Tuning an antibody against a bacterial ANTAR domain-containing protein

The starting design is an antibody Fv that sits across a helical face of a bacterial ANTAR domain-containing protein and holds its C-terminal tail.

Target: MRIENVGEPAAFKSQIAEMDEAQLVAQSLVQQGAVHAVGFLLKYGCTEQLATDMLASLRENARLLRAEAVRRGKPDLFDSDQTGFN

Starting design: VH: EVQLVQSGAEVKKPGASVKVSCKASGYTSTVKNIHWVRQAPGQGLEWIGGIVPKSGETKYRQKFQGRVTMTADTSTSTVYMELSSLRSEDTAVYYCARATKWIFGPGSTYVLMVWGQGTLVTVSS VL: DVQVTQSPSSLSASVGDRVTITCRSSQSLGEGYGPDNLSWYLHKPGKAPQLLIYEADLRNSGVPDRFSGSGSGTDFTLTISSLQPEDFATYYCMQSLEFPFTFGQGTKVEIK

A model of the two together, with the target as the first chain:
């Protein structure tokens, strides 16, 4: 996946439509890791505006991944819920 | 494609118990979060509780605590809901539903993605 | 508990009409950058409920594009842009921010 497409929702959507399931799972994990990293950087001095813009982009990417999994009839593709309700 | 098939209608007297089954079929993974929702005649939908079949962890709406028990048999991909000390107010159609959980950062969401056909439970003297 | 309230409780409409149903939550259903914890269901007597909309505005697989969701925070809307004969049903919103999950009271859409 080309990194410049992360901030381009239409391009990201186009790329995820062509991914296999392993690539989708990998992208979901990348988005989660990036959210954690941005939250960490915000705590330690990243500008609030930059962090806010990055988190908004990552949120939209995660929504696109979930919608693609639902479109494929595999809504549980990213579901790790074997440990509880939390 | 996941399907949930429930056991058939039941007629019970006040004070009895009922056990409704919900069998998952058509998917390759173990049954995951199953939630139960009921609808009494002329009423809306009411969430009862849910179960995580792998661990057996349950969560119940407070009004059902002490009367409801949810269990799972992962070998048959079946979840059960037992409601005891039945009253006429418990007359309802009982649905099971597969909850999908999505996690993003510190947040998560649940959605009741797939529903069983419903089981009518009638409590009458 | 988080409460959700639907409006109206019922409405009469003709085929082809635009229908709007609102759902208001007692507290915000979206936190920070997490998903909006609201979903919409269609329910016909004798049938299982069907998921229409998740995360406030995403259509479930197979749901026609005449159904759309909108809103955030505490105020949400389900819109049917051109009502079809099969759309006469009761519609429910559900919050999934916290347990117990709670449904709105329902909105019955009837033929005029």

Every structure and binding verdict here comes from prediction, not measurement. Antibody residues carry HC (heavy chain) or LC (light chain), unprefixed residues are the target's, and numbering is sequential along each chain.

HC F104 rests against V35, L58, R59 and A62, while HC W102 lies on R66, V70 and P75. Acidic LC residues pair with R59, R63 and R66, and both chains surround F85 in the tail. Each design below makes swaps in the parent sequence, meaning the best one so far.

1. HC K101N/F104Y with LC Y54L brings a steep decline in predicted affinity. No reliable pose emerges, so the new contacts are unknown. The swaps touch the holds on the tail, the patch around V35 and V70 all at once, and none can be blamed alone.

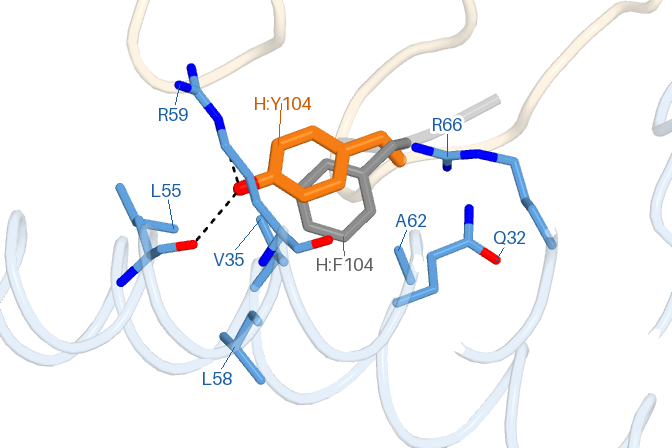
HC F104Y near V35, L58, R59 and A62, with the old side chain gray, the new one orange and target residues blue. Each close-up shows one of several predicted models, with close polar atoms joined by dashes; the text follows the consensus of the predictions, so the two can differ.

2. The HC N33I/V52M variant is predicted to associate more readily, and becomes the parent sequence. HC I33 trades a hydrogen bond to D81 for packing against F85, while HC M52 keeps the valine's contacts with G84 and F85. HC E57 also gains a bond to the F85 backbone. Greasier surroundings plausibly suit that aromatic ring.

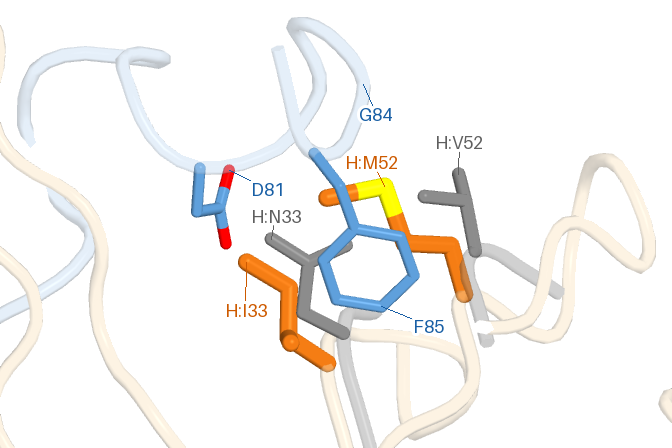
HC N33I/V52M beside D81, G84 and F85.

3. With HC I33N/M52K in place, modelled binding is weaker. HC N33 leaves F85 to bond with D81 again, and HC K52 adds bonds to the T83 and G84 backbone. These polar links apparently do not repay the loss of nonpolar surface around F85.

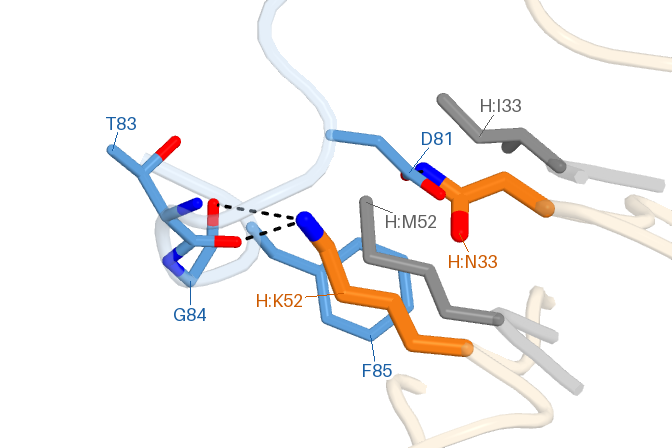
HC I33N/M52K with D81, T83, G84 and F85.

4. The HC V31L/W102Q variant's predicted affinity sinks far below the parent sequence's. HC position 31 makes no lasting contact either way. HC Q102 only grazes R66, giving up V70 and P75, and the antibody shifts. Losing the broad indole ring is the likelier cause.

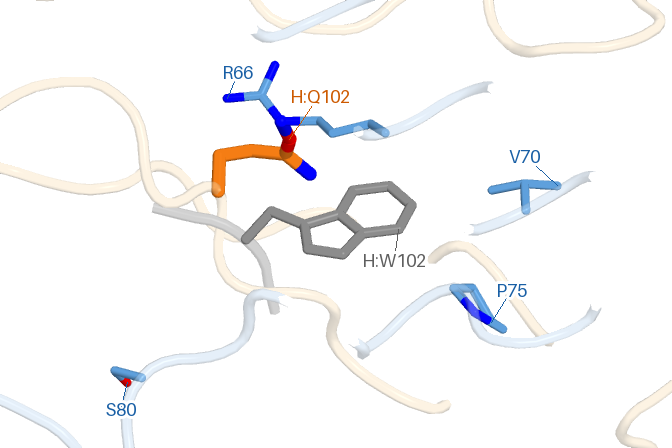
HC W102Q among R66, V70 and P75.

5. Against the parent sequence, HC K32S/I33N with LC F99Y loses on computed affinity. HC position 32 still just brushes D76, the other two stay on F85, and LC Y99 bonds to its backbone. However, HC E57 loses its own bond there, and the added polarity may suit the ring less.

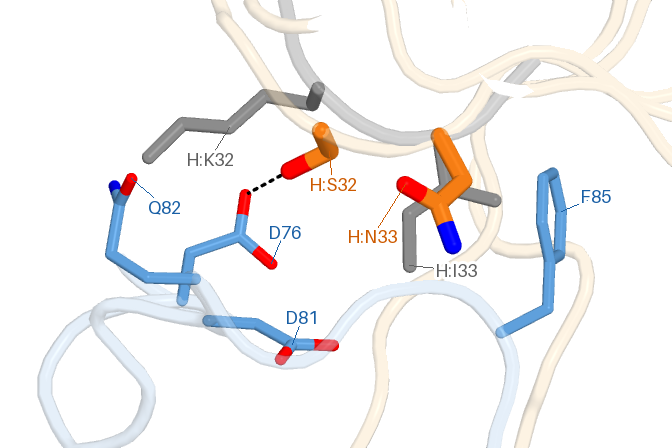
HC K32S/I33N near D76, D81 and F85.

6. HC K101N/W102F with LC Y33E brings a sharp drop in predicted affinity. HC N101 lacks the lysine's bonds to T83 and G84, and HC F102 keeps R66 but misses V70 and P75. LC E33 stays on L55 but leaves T52. Smaller side chains seem to thin the interface in several places.

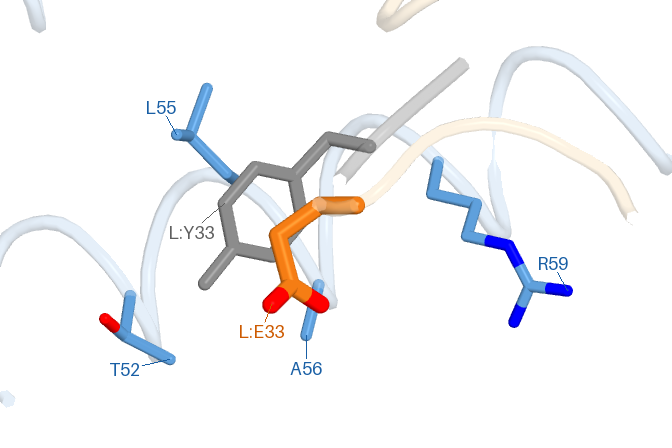
LC Y33E beside T52, L55 and R59.

7. The HC T100N/W102Q variant is expected to associate far less readily. HC N100 keeps a hydrogen bond to D76 but loses P75, and HC Q102 hardly reaches R66. The pose moves and HC M113 also leaves P75, suggesting that cover over this proline helps seat the antibody.

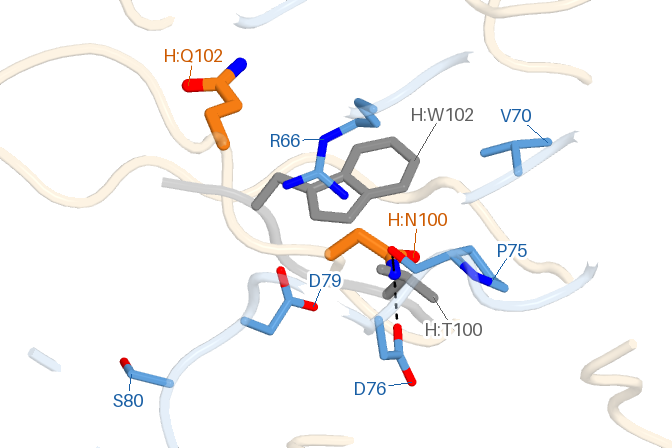
HC T100N/W102Q with R66, V70, P75 and D76.

8. With HC E57K/Y110F in place, computed binding is much weaker. Both original residues press against F85 and bond to its backbone, whereas their replacements only skim the tail. The charge reversal, the missing hydroxyl or both could be responsible.

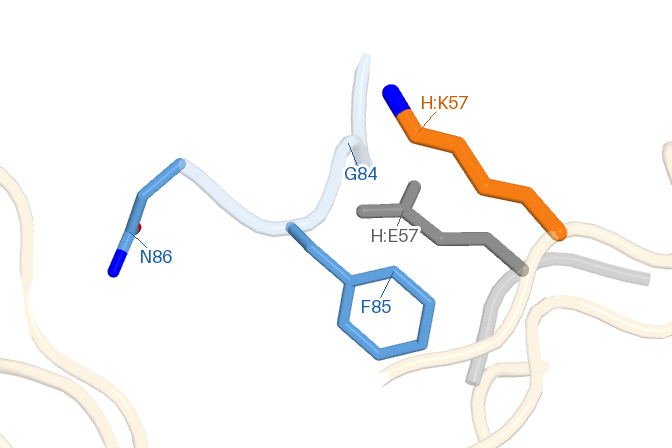
HC E57K next to G84, F85 and N86.

9. For HC I33V with LC Y54W, predicted affinity falls far below the parent sequence's. HC V33 still meets F85, but LC W54 lies on R66 and A67 instead of V70. Hydrogen bonds to F85 and R59 disappear elsewhere, so the bulkier ring may disturb the wider fit.

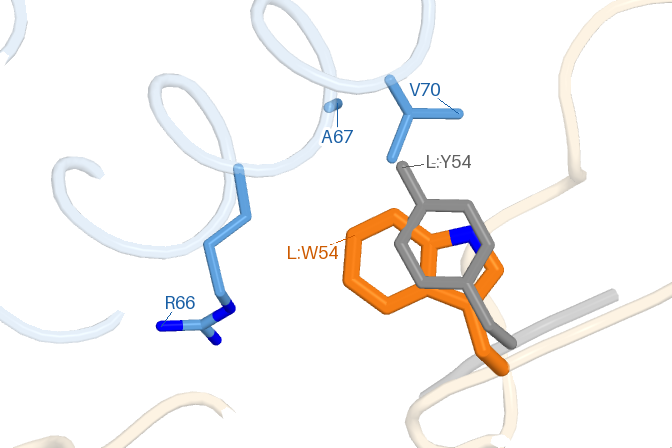
LC Y54W alongside R66, A67 and V70.

10. Against the parent sequence, HC G50A/K101S loses on modelled affinity. HC A50 gains packing against F85, while HC S101 bonds to Q82 instead of T83 and G84. HC W102 slips off P75, and HC F104 off V35 and L58, hinting that the long lysine helps position its loop.

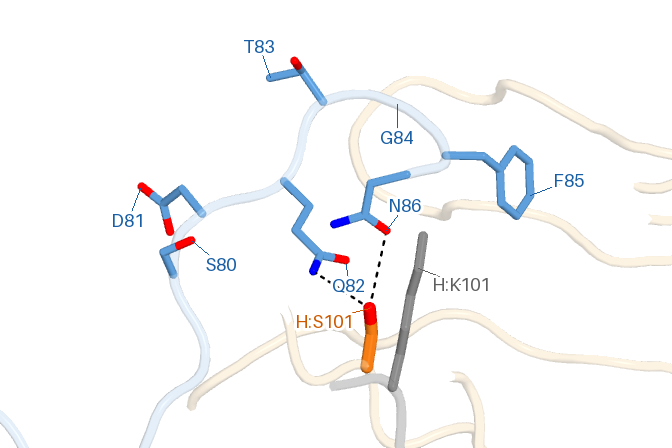
HC K101S near Q82, T83 and G84.

11. HC V31L/Y110W brings an improvement in predicted affinity, and both swaps carry forward. HC L31 still has no stable contact. HC W110 gives up the tyrosine's backbone bond to F85 but keeps the packing. A larger ring may cover F85 better, though the contacts alone do not explain the gain.

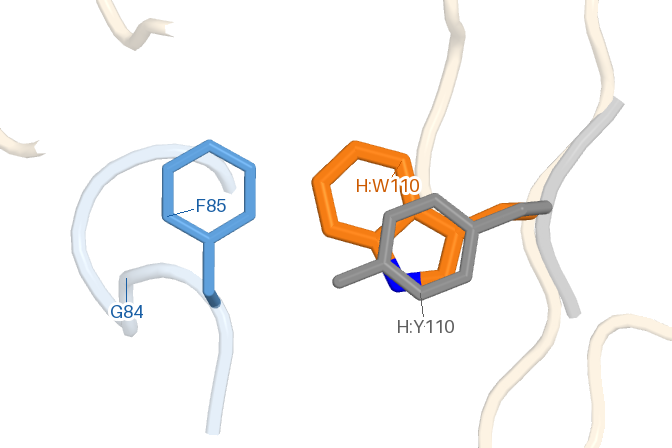
HC Y110W beside G84 and F85.

12. The LC E55K/L58D variant is predicted to associate far less readily, and it cannot be placed with confidence. In the parent sequence, LC E55 forms salt bridges with R63 and R66, and LC L58 leans on R63. A lysine facing those arginines would probably be repelled, while aspartate offers little nonpolar surface.

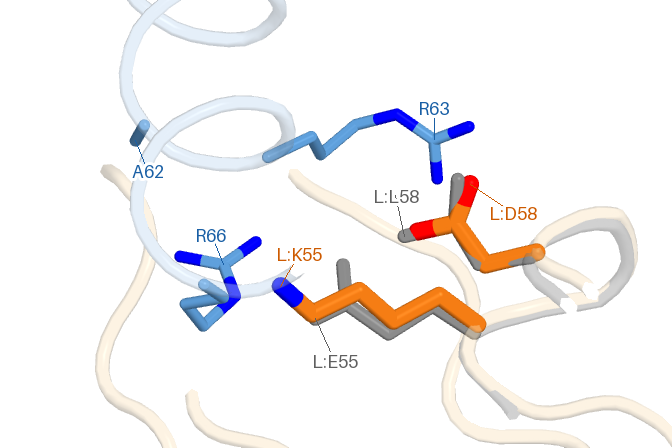
LC E55K/L58D laid onto the parent sequence's pose, near A62, R63 and R66.

13. With HC G105T and LC Y54F/F99L in place, modelled binding is weaker. The LC replacements keep their contacts with V70 and F85, but HC T105 loses the glycine's backbone bond to Q32, and HC E57 loosens its hold on the tail. A branched residue may fit poorly where glycine sits.

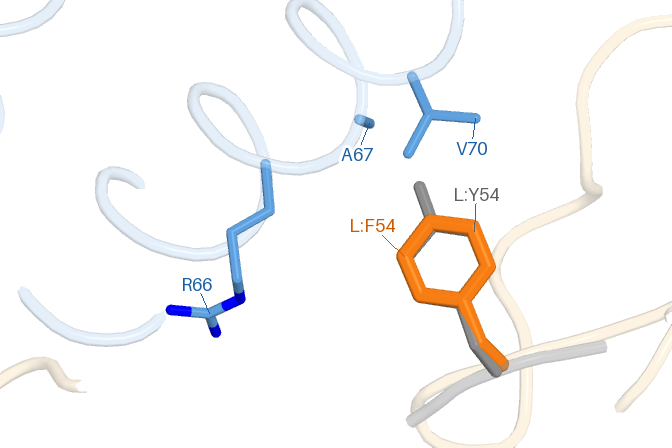
LC Y54F with R66, A67 and V70.

14. For HC P106T/M113F with LC R59L, predicted affinity rises, giving a new parent sequence. Only HC position 113 steadily touches the target, covering V70 and P75 before and after. A flat ring may fit there better than flexible methionine. LC P35 also gains contact with R66, and the other swaps could act indirectly.

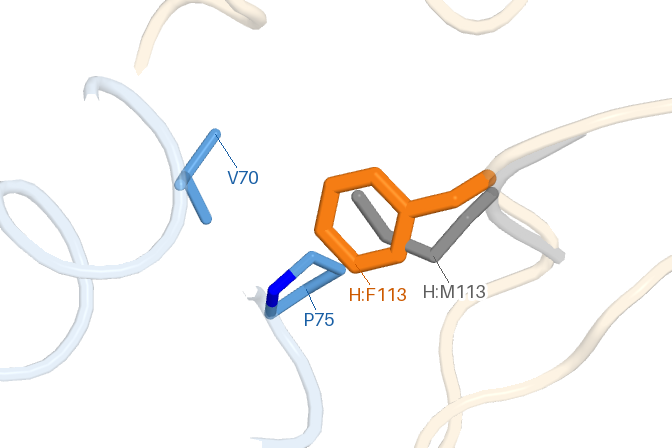
HC M113F beside V70 and P75.

15. Against the parent sequence, HC W102Q/I103L loses on computed affinity. HC Q102 retains R66 and the bond to the P75 backbone, but not the packing against V70 and P75. HC L103 eases away from T83. The hydrogen bond alone seems a poor substitute for tryptophan's surface.

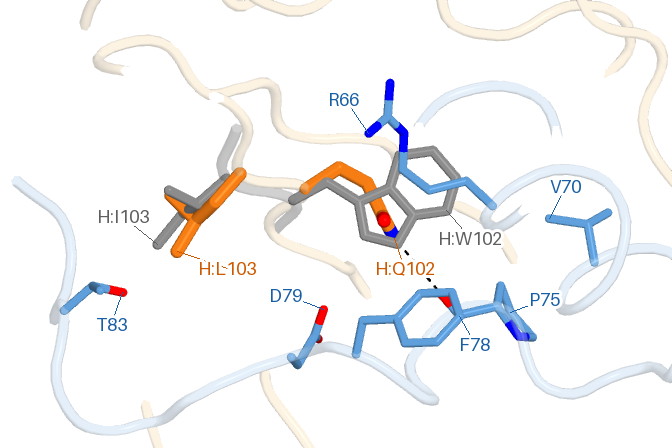
HC W102Q/I103L among R66, V70, P75 and T83.

16. HC T58L/T100N/W102Q brings a large decline in predicted affinity. HC position 58 stays at the fringe of F85. HC N100 moves its bond from D76 to D79, and HC Q102 keeps only R66. Both abandon P75, which again looks costly.

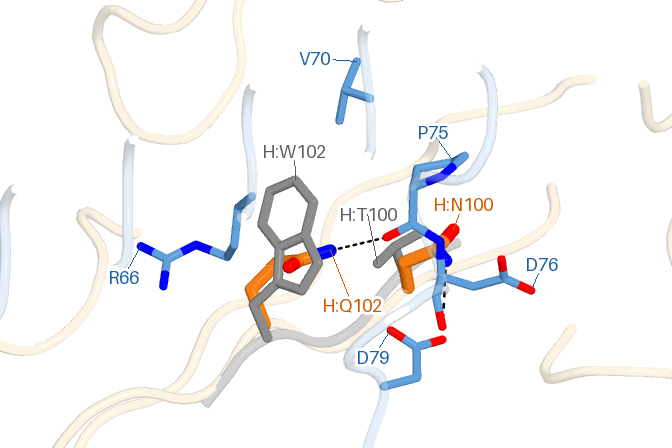
HC T100N/W102Q near R66, P75, D76 and D79.

The best overall is design 14, predicted to bind far better than the start. It carries HC V31L/N33I/V52M/P106T/Y110W/M113F and LC R59L.

Final design: VH: EVQLVQSGAEVKKPGASVKVSCKASGYTSTLKIIHWVRQAPGQGLEWIGGIMPKSGETKYRQKFQGRVTMTADTSTSTVYMELSSLRSEDTAVYYCARATKWIFGTGSTWVLFVWGQGTLVTVSS VL: DVQVTQSPSSLSASVGDRVTITCRSSQSLGEGYGPDNLSWYLHKPGKAPQLLIYEADLLNSGVPDRFSGSGSGTDFTLTISSLQPEDFATYYCMQSLEFPFTFGQGTKVEIK

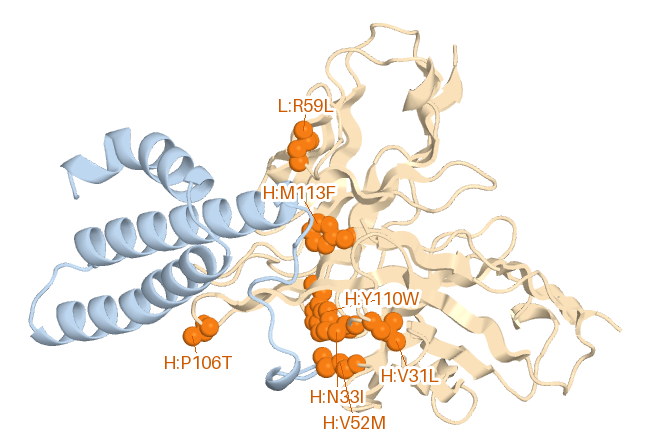
The final complex, with the target pale blue, the antibody pale orange and side chains that differ from the start as orange spheres.

What does this target want? Since the swaps always come in groups, each preference is an inference. The predictions favor large aromatics over V70 and P75, especially HC W102, supported by HC F113, HC T100 and LC Y54. They also favor a largely nonpolar cradle for F85, built from HC M52, HC W110 and LC F99, with HC E57 and HC K101 hydrogen-bonding to the tail. HC I33 belongs to every improved design, though its own contact with F85 fades in the final one.

Along the helices, the favored designs keep HC F104 on the patch around V35 and L58, HC G105 against Q32, and acidic LC D36, LC E55 and LC D57 facing R59, R63 and R66. The predictions argue against shrinking HC W102 or HC K101, enlarging LC Y54, and placing lysine at HC positions 52 and 57 or LC position 55. Extra hydrogen bonds alone do not promise a gain, and the better prospect is fuller packing that leaves the charge pairs intact.